Researcher: A phenylalanine on a helix, beside a stretch of strands, marks this site on a glyoxalase/fosfomycin resistance/dioxygenase domain-containing protein.

The target sequence is MSINAVAHLNFHGQAREALEFYRSVFDGKATLATYGDFGMPAGLPDAEKVVFGQVVADNGFRVMAYDVPGESIPVAQGASTTRRENGTTITEQPFFLSVRGETVDEVTEYWNRLAEGATVIEAFGPAPWAPAFGMLTDRFGVTWILDVAAGYSQS

The starting minibinder, 68 residues long, is RSVVEELVEVGPKLSRETVEAWLREASAYMRGQVMAVVRMKMRSKDPDDRRMGRRAHRAFDRHRRENQ

Computed backbone of the complex, before any changes:
């Protein structure tokens, strides 16, 4: 494999909690270090923030994340403007994270865990183009598509 | 010694596994942020901090040169 792409999520103080959550959702391993771990003095505001973090799972899931240094910025009201209307997705977001699994049972487990504290955009279930499909914005403001590829006919 | 062994000494909470993951996976941007923190430690009022910061800086520079 000559190149790899991975989502690199930018948080403003929430990266540790988010990475631990994704670890628990996808049965992965979280690795992280703070600015303080690499020598930032403990009295500085960013010392406990994450400078390097990732979750890697044997199922192929991987995400990287860190905390942008500086003052935390509150999540704006109406931060999730993603919705479904007449089978069409309406959004102001430039990207979603997409997770596709091989079986409905496996992806249902990830969905149920990921949905804790989430805003459900489309409930996970059968769709005309896939054995199962769902969309949600998780409690950290990240929007996900989860689906199952088996039986999906398109190209 | 190895760059991993030197970097682990920078912070009491750094593990070998975390340093190895960082060396393997960190983007150039993440590495720059860490090196800014290491340079801050080199300017600490605490002479032990300065010593550890210098060791970490040298170890990382050596590793970078050896690995292009």
């Amino acid at each position: 494999m000559s190149i790899n792409a991975v989502a690199h999520l930018n948080f403003h103080g929430q990266a540790r909690e988010a990475l631990e959550f994704y670890r628990s959702v996808f049965d992965g391993k979280a690795t992280l270090a703070t600015y303080g771990d690499f020598g930032m003095p403990a009295g500085l505001p960013d010392a406990e923030k994450v400078v390097f973090g990732q979750v890697v799972a044997d199922n192929g899931f991987r995400v990287m994340a860190y905390d942008v240094p500086g003052e935390s910025i509150p999540v704006a009201q109406g931060a999730s403007t993603t919705r479904r209307e007449n089978g069409t997705t309406i959004t102001e977001q430039p990207f979603f994270l997409s997770v596709r699994g091989e079986t409905v049972d496996e992806v249902t487990e990830y969905w149920n865990r990921l949905a804790e504290g989430a805003t459900v955009i489309e409930a996970f279930g059968p769709a005309p183009w896939a054995p199962a499909f769902g969309m949600l914005t998780d409690r950290f403001g990240v929007t996900w598509i989860l689906d199952v590829a088996a039986g999906y006919s398109q190209s | 010694r190895s760059v991993v062994e030197e970097l682990v000494e920078v912070g009491p909470k750094l593990s070998r596994e975390t340093v190895e993951a960082w060396l393997r996976e960190a983007s150039a941007y993440m590495r720059g942020q860490v090196m800014a923190v290491v340079r801050m430690k080199m300017r600490s009022k605490d002479p032990d901090d300065r010593r550890m910061g210098r060791r970490a800086h040298r170890a990382f520079d050596r590793h970078r040169r050896e690995n292009q």

How is each variant assessed?

Modeller: Against the parent, the best design so far, which stays until a variant beats it. All structures and all gains, losses or ties in binding are computed, not measured.

Researcher: What happens with p.Glu25Lys and p.Val38Leu in the binder?

Modeller: The variant is a poorer predicted binder, with no reliable pose. In helix 2, Glu25 lies against target Gln54 and forms a salt bridge with target Arg62, which lysine might repel. Val38, in helix 3, only grazes target Phe38, but its edit could also contribute.

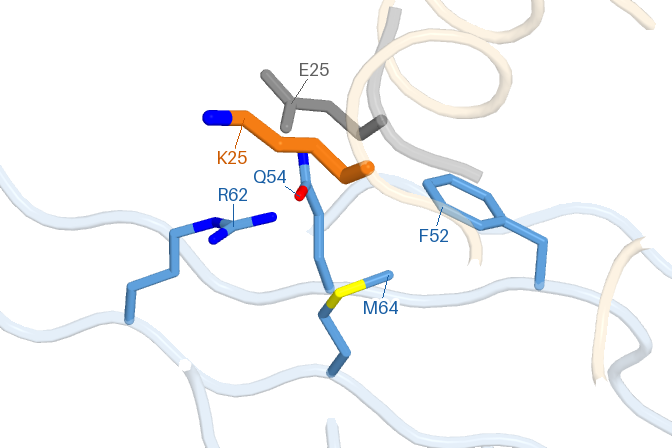
The p.Glu25Lys edit near target Gln54 and Arg62, with the old side chain gray, the new one orange and target residues blue. These views use one predicted model apiece and draw its polar contacts as dashes; the discussion ignores those that don't recur across predictions.

Researcher: And p.Lys41Leu?

Modeller: This too is a poorer predicted binder, and its placement is uncertain. Lys41, in helix 3, hardly reaches target Gly39, so the contacts don't explain the loss.

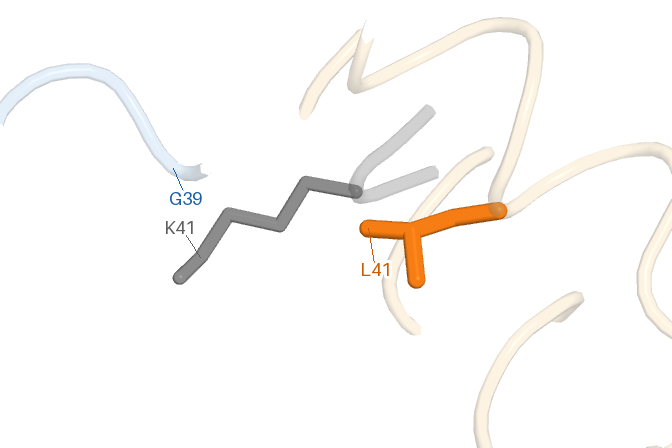
The p.Lys41Leu variant laid onto the parent's pose, near target Gly39.

Researcher: What about p.Gly11Phe?

Modeller: That gives a far better predicted binder, which becomes the parent. The loop glycine only brushes target Asp37, whereas phenylalanine rests against target Phe38, probably burying nonpolar surface between the rings. Binder Lys13 now meets Asp37, and binder Lys41 hydrogen-bonds to the backbone of target Gly39. Meanwhile, binder Val10 and Val37 leave Phe38, and Val37 also leaves target Tyr35.

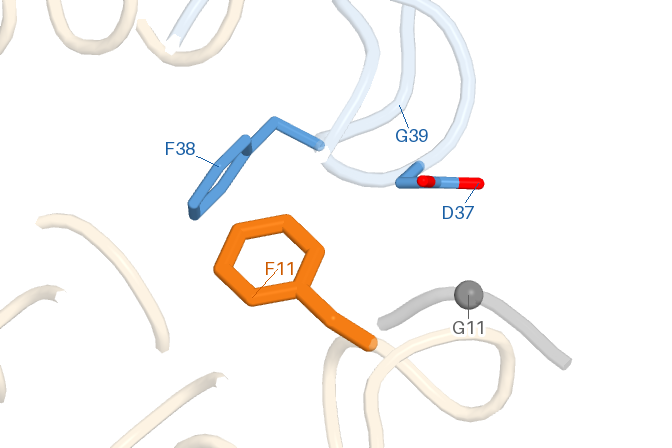
The p.Gly11Phe edit with target Asp37, Phe38 and Gly39.

Researcher: How does p.Leu14Ser fare?

Modeller: It is a far poorer predicted binder. Leu14, in the same loop, covers target Asp37 and Phe38. Small, polar serine presumably cannot replace that greasy cover, though there is no dependable pose to inspect.

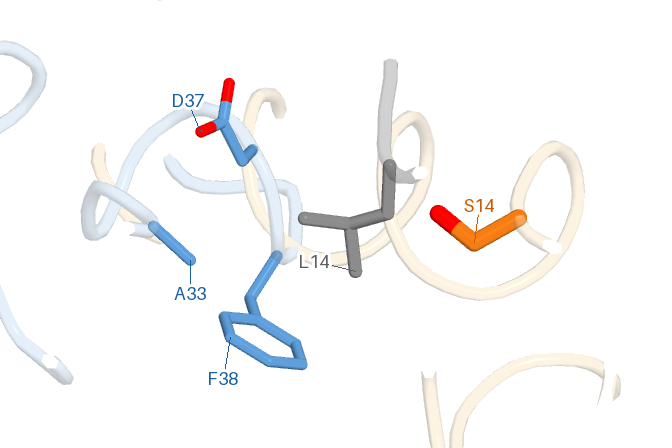
The p.Leu14Ser variant laid onto the parent's pose, beside target Asp37 and Phe38.

Researcher: And p.Tyr29Met with p.Val34Met?

Modeller: Together they make a much poorer predicted binder. Both sit in helix 3. Met29 still touches target Tyr66 but lacks the tyrosine's hydrogen bond to it. Met34 keeps the valine's contact with target Phe38 and loses target Val51. Compact valine may fit better there, but neither edit is isolated.

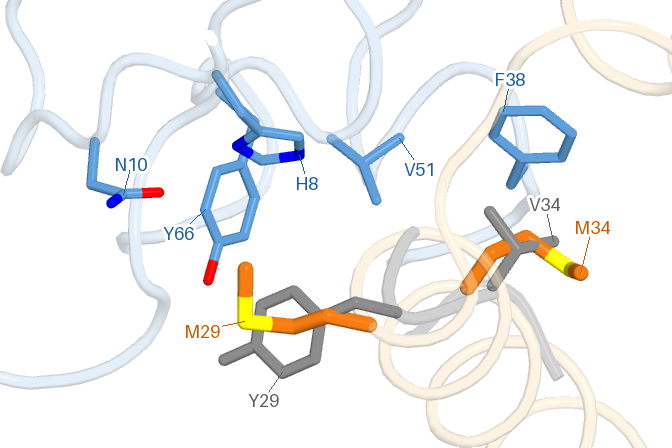
The p.Val34Met and p.Tyr29Met edits with target Phe38, Val51 and Tyr66.

Researcher: What comes of p.Ala21Met plus p.Val34Ile?

Modeller: A far poorer predicted binder. In helix 2, Ala21 touches target Phe52, and methionine extends to target Thr31 and Gln54 as well. Ile34 keeps the valine's partners. However, binder Glu25 comes away from Gln54 and binder Lys13 from target Asp37, so extra bulk at either position may displace its neighbours.

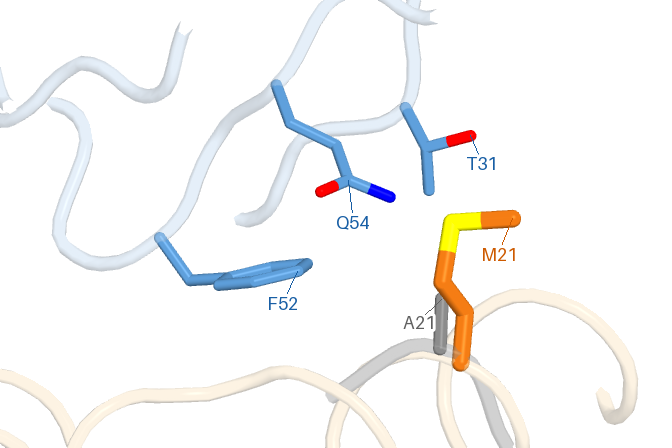
The p.Ala21Met edit with target Thr31, Phe52 and Gln54.

Researcher: How about p.Thr18Met and p.Met30Gln?

Modeller: The result is a much poorer predicted binder. In helix 2, Thr18 meets target Thr31, and methionine adds target Leu32, Ala33 and Phe52. In helix 3, Met30 nestles among target His8, Phe52 and Met64. Glutamine loses Met64 while hydrogen-bonding to His8 and the backbone of target Val51. Those bonds may not repay the cost of burying an amide, though Met18 could share the blame.

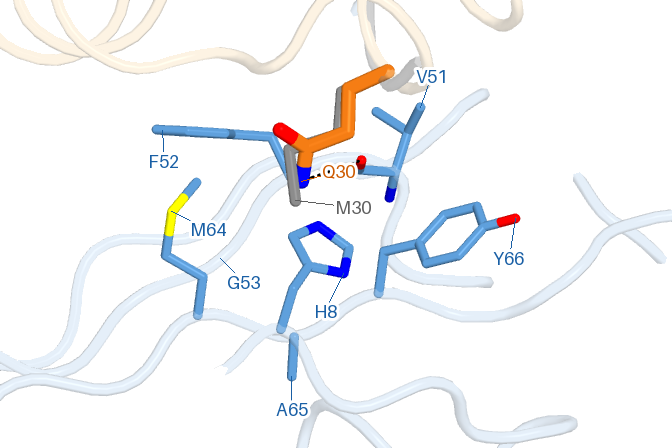
The p.Met30Gln edit with target His8, Val51, Phe52 and Met64.

Researcher: And p.Trp22His with p.Glu25Thr?

Modeller: That pair yields a poorer predicted binder. In helix 2, His22 touches target Phe38 and Phe52 as tryptophan does, but its more polar ring may suit them less. Thr25 hydrogen-bonds to target Gln54, giving up Phe52 and the salt bridge to target Arg62. Binder Lys41 also loses its hydrogen bond. Either edit could be responsible.

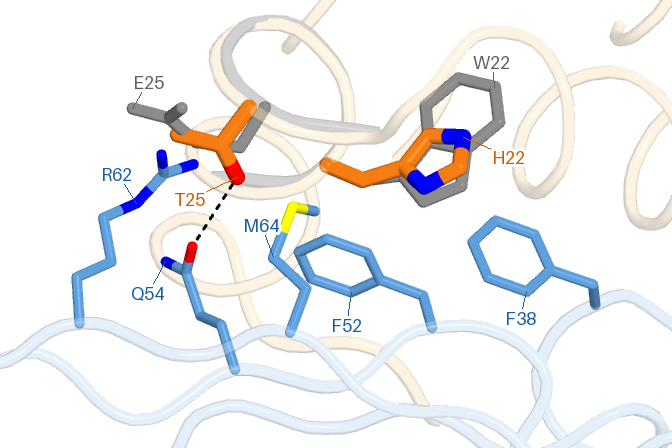
The p.Glu25Thr and p.Trp22His edits with target Phe38, Phe52, Gln54 and Arg62.

Researcher: What do p.Leu14Lys and p.Gln33Trp do?

Modeller: They produce a far poorer predicted binder, without a trustworthy pose. Lysine replaces the leucine against target Phe38 with a charged side chain, and the serine variant already suggests that leucine matters. Gln33, in helix 3, only skims target Tyr35, Val51, Tyr66 and Pro69, and the tryptophan's effect is unresolved.

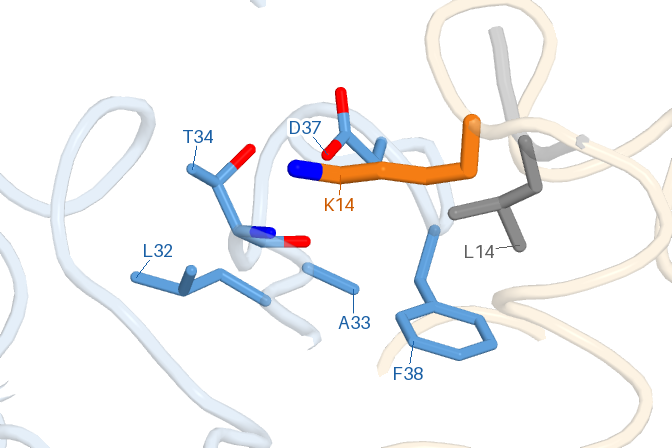
The p.Leu14Lys edit laid onto the parent's pose, near target Ala33, Asp37 and Phe38.

Researcher: And p.Val37Met?

Modeller: It makes a much poorer predicted binder. Val37, in helix 3, lies against target Gly39 and Met40, and methionine trades Gly39 for target Tyr35. A long, flexible chain may fit this target loop less well than a branched one, though that shift hardly explains so large a loss.

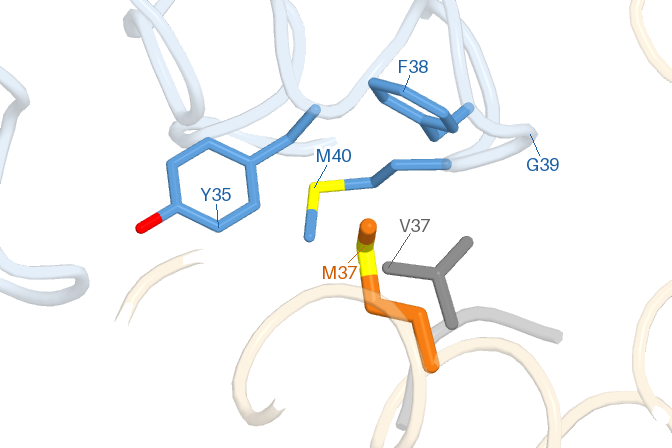
The p.Val37Met edit with target Tyr35, Gly39 and Met40.

Researcher: What about p.Trp22Phe with p.Lys41Leu?

Modeller: This variant is a better predicted binder, and both edits carry forward. Phe22 keeps target Phe38 and Phe52, using a smaller, wholly nonpolar ring. Leu41 stays against target Gly39 without lysine's hydrogen bond, and binder Phe11 now reaches Gly39 too. Although p.Lys41Leu alone is unfavorable, that result comes from a different parent, so Phe22 cannot take sole credit.

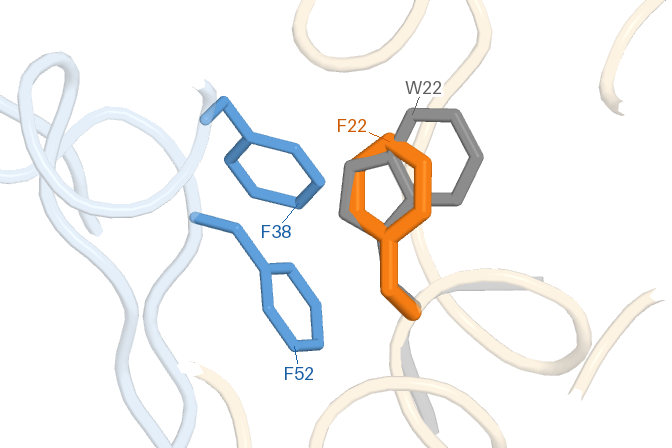
The p.Trp22Phe edit with target Phe38 and Phe52.

Researcher: How do p.Phe11Lys and p.Val34Leu compare?

Modeller: They give a far poorer predicted binder that cannot be placed reliably. Lysine removes the ring lying against target Phe38 and Gly39, a likely cost given the gain from p.Gly11Phe. Leucine may also fit badly where valine meets target Phe38 and Val51.

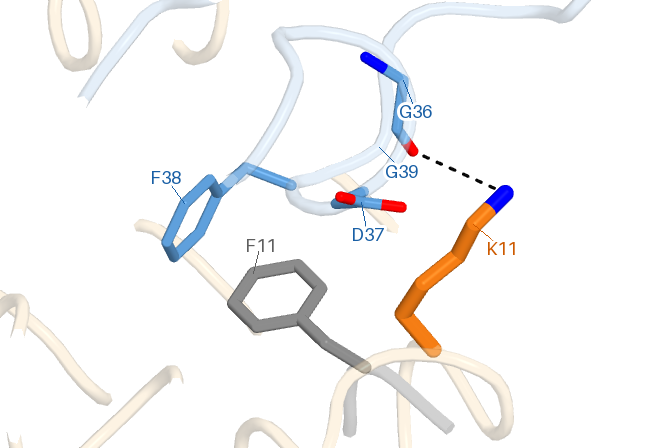
The p.Phe11Lys edit with target Asp37, Phe38 and Gly39.

Researcher: And p.Ser27Thr with p.Gln33Gly?

Modeller: It is about as good a predicted binder as the parent, which stays. In the binder loop before helix 3, Thr27 settles against target Met64, which serine only grazes. Gly33, like glutamine, makes little contact. Binder Tyr29 loses its hydrogen bond to target Tyr66 but gains target His8, so small shifts may cancel.

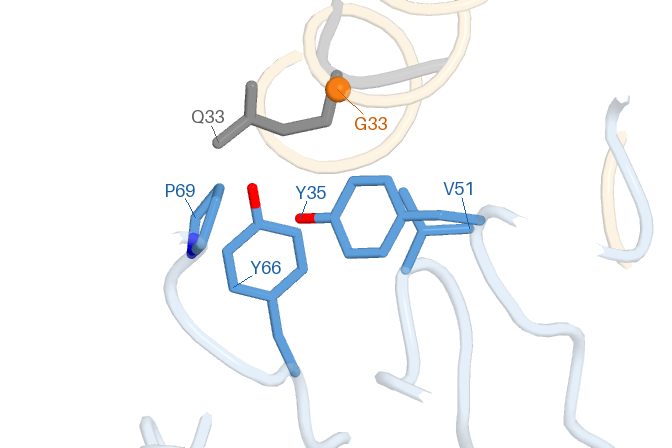
The p.Gln33Gly edit with target Tyr35, Val51, Tyr66 and Pro69.

Researcher: What follows from p.Glu25Asp and p.Tyr29Thr?

Modeller: A better predicted binder, and the new parent. Asp25 hydrogen-bonds to target Gln54, dropping target Phe52 and the salt bridge to target Arg62. Thr29 touches target Tyr66 without a hydrogen bond. Binder Met30 gains target Ala65 and Tyr66, and binder Gln33 gains target Tyr35. The shorter side chains may let helix 3 seat more closely, but their contributions are not separated.

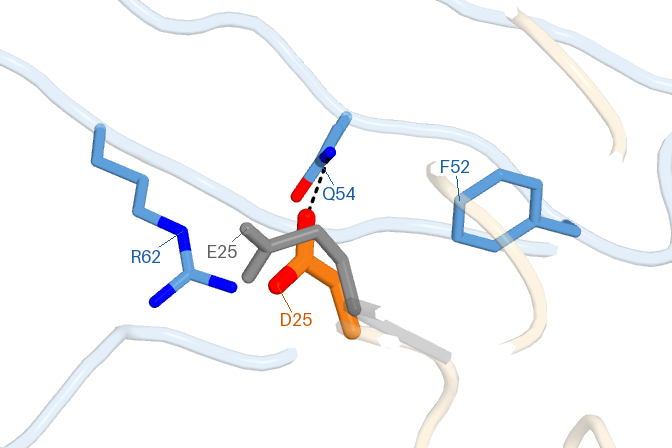
The p.Glu25Asp edit with target Phe52, Gln54 and Arg62.

Researcher: And p.Val37Ile plus p.Leu41Gln?

Modeller: The variant is a comparable predicted binder, so neither edit is kept. Ile37, branched like valine, retains target Gly39 and Met40 and adds target Tyr35 and Phe38. Gln41 touches Gly39 as leucine does. Binder Phe11 loses Gly39 and binder Gln33 loses Tyr35, perhaps offsetting the additions.

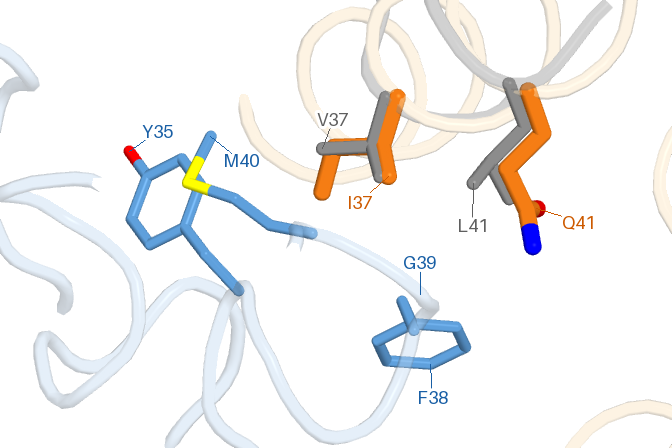
The p.Val37Ile and p.Leu41Gln edits with target Tyr35, Phe38, Gly39 and Met40.

Researcher: What does p.Ser27Tyr do?

Modeller: It leaves a far poorer predicted binder. In this parent Ser27 hydrogen-bonds to target His8, whereas tyrosine finds no lasting partner. Binder Met30 loses target His8 and Phe52, and binder Thr29 moves from target Tyr66 to His8. Since threonine seems tolerated, the ring's bulk is the likelier problem.

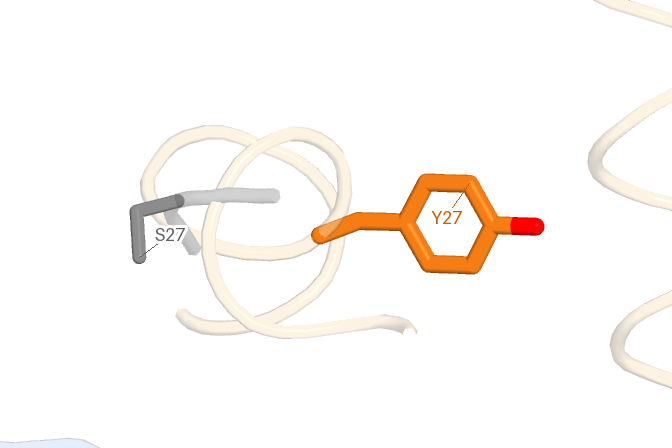
The p.Ser27Tyr edit, with the parent laid onto the variant's pose and no target residue near enough to draw.

Researcher: And p.Ala26Ile?

Modeller: That is a much poorer predicted binder. Ala26, in the same loop, sits against target Phe52, while isoleucine only brushes Phe52 and target Met64. Binder Phe11 also loses target Gly39. There is probably room for little more than a methyl group.

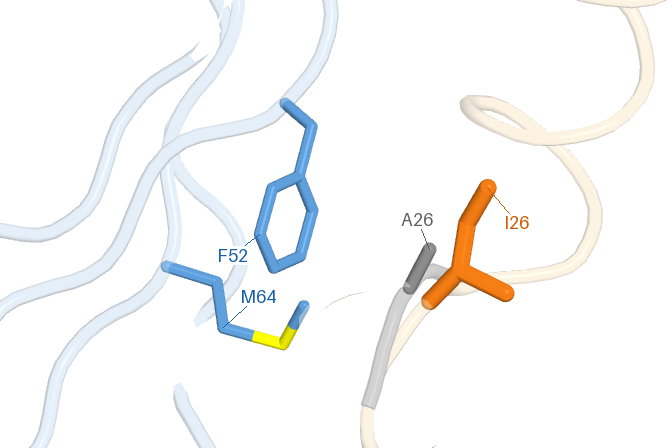
The p.Ala26Ile edit with target Phe52 and Met64.

Researcher: Which design is best overall?

Modeller: The one carrying p.Gly11Phe, p.Trp22Phe, p.Glu25Asp, p.Tyr29Thr and p.Lys41Leu. It is a far better predicted binder than the start, with a confidently modelled interface.

Its sequence is RSVVEELVEVFPKLSRETVEAFLRDASATMRGQVMAVVRMLMRSKDPDDRRMGRRAHRAFDRHRRENQ

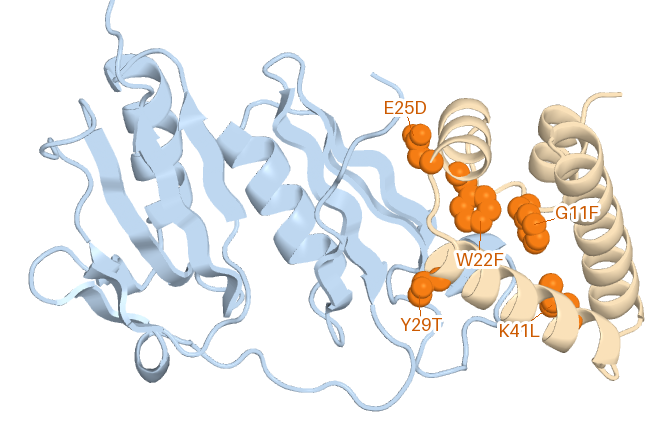
The final complex, target pale blue and binder pale orange, with side chains that differ from the start as orange spheres.

Researcher: So what does this target want from a binder?

Modeller: The predictions favor nonpolar cover over target Phe38 and Phe52. The clearest evidence is for phenylalanine at binder position 11 and leucine at 14. Paired edits also point to a nonpolar ring at 22, methionine at 30 and valine at 34. Around these, the predictions favor small side chains at 26 and 27, perhaps at 21, and a branched one at 37. Short polar residues at 25 and 29 do well together, even without the salt bridge.

They disfavor polar or charged replacements against the target's phenylalanines, bulk at binder positions 26 and 27, and methionine at 37. A larger side chain that touches more of the target does not necessarily make a better predicted binder.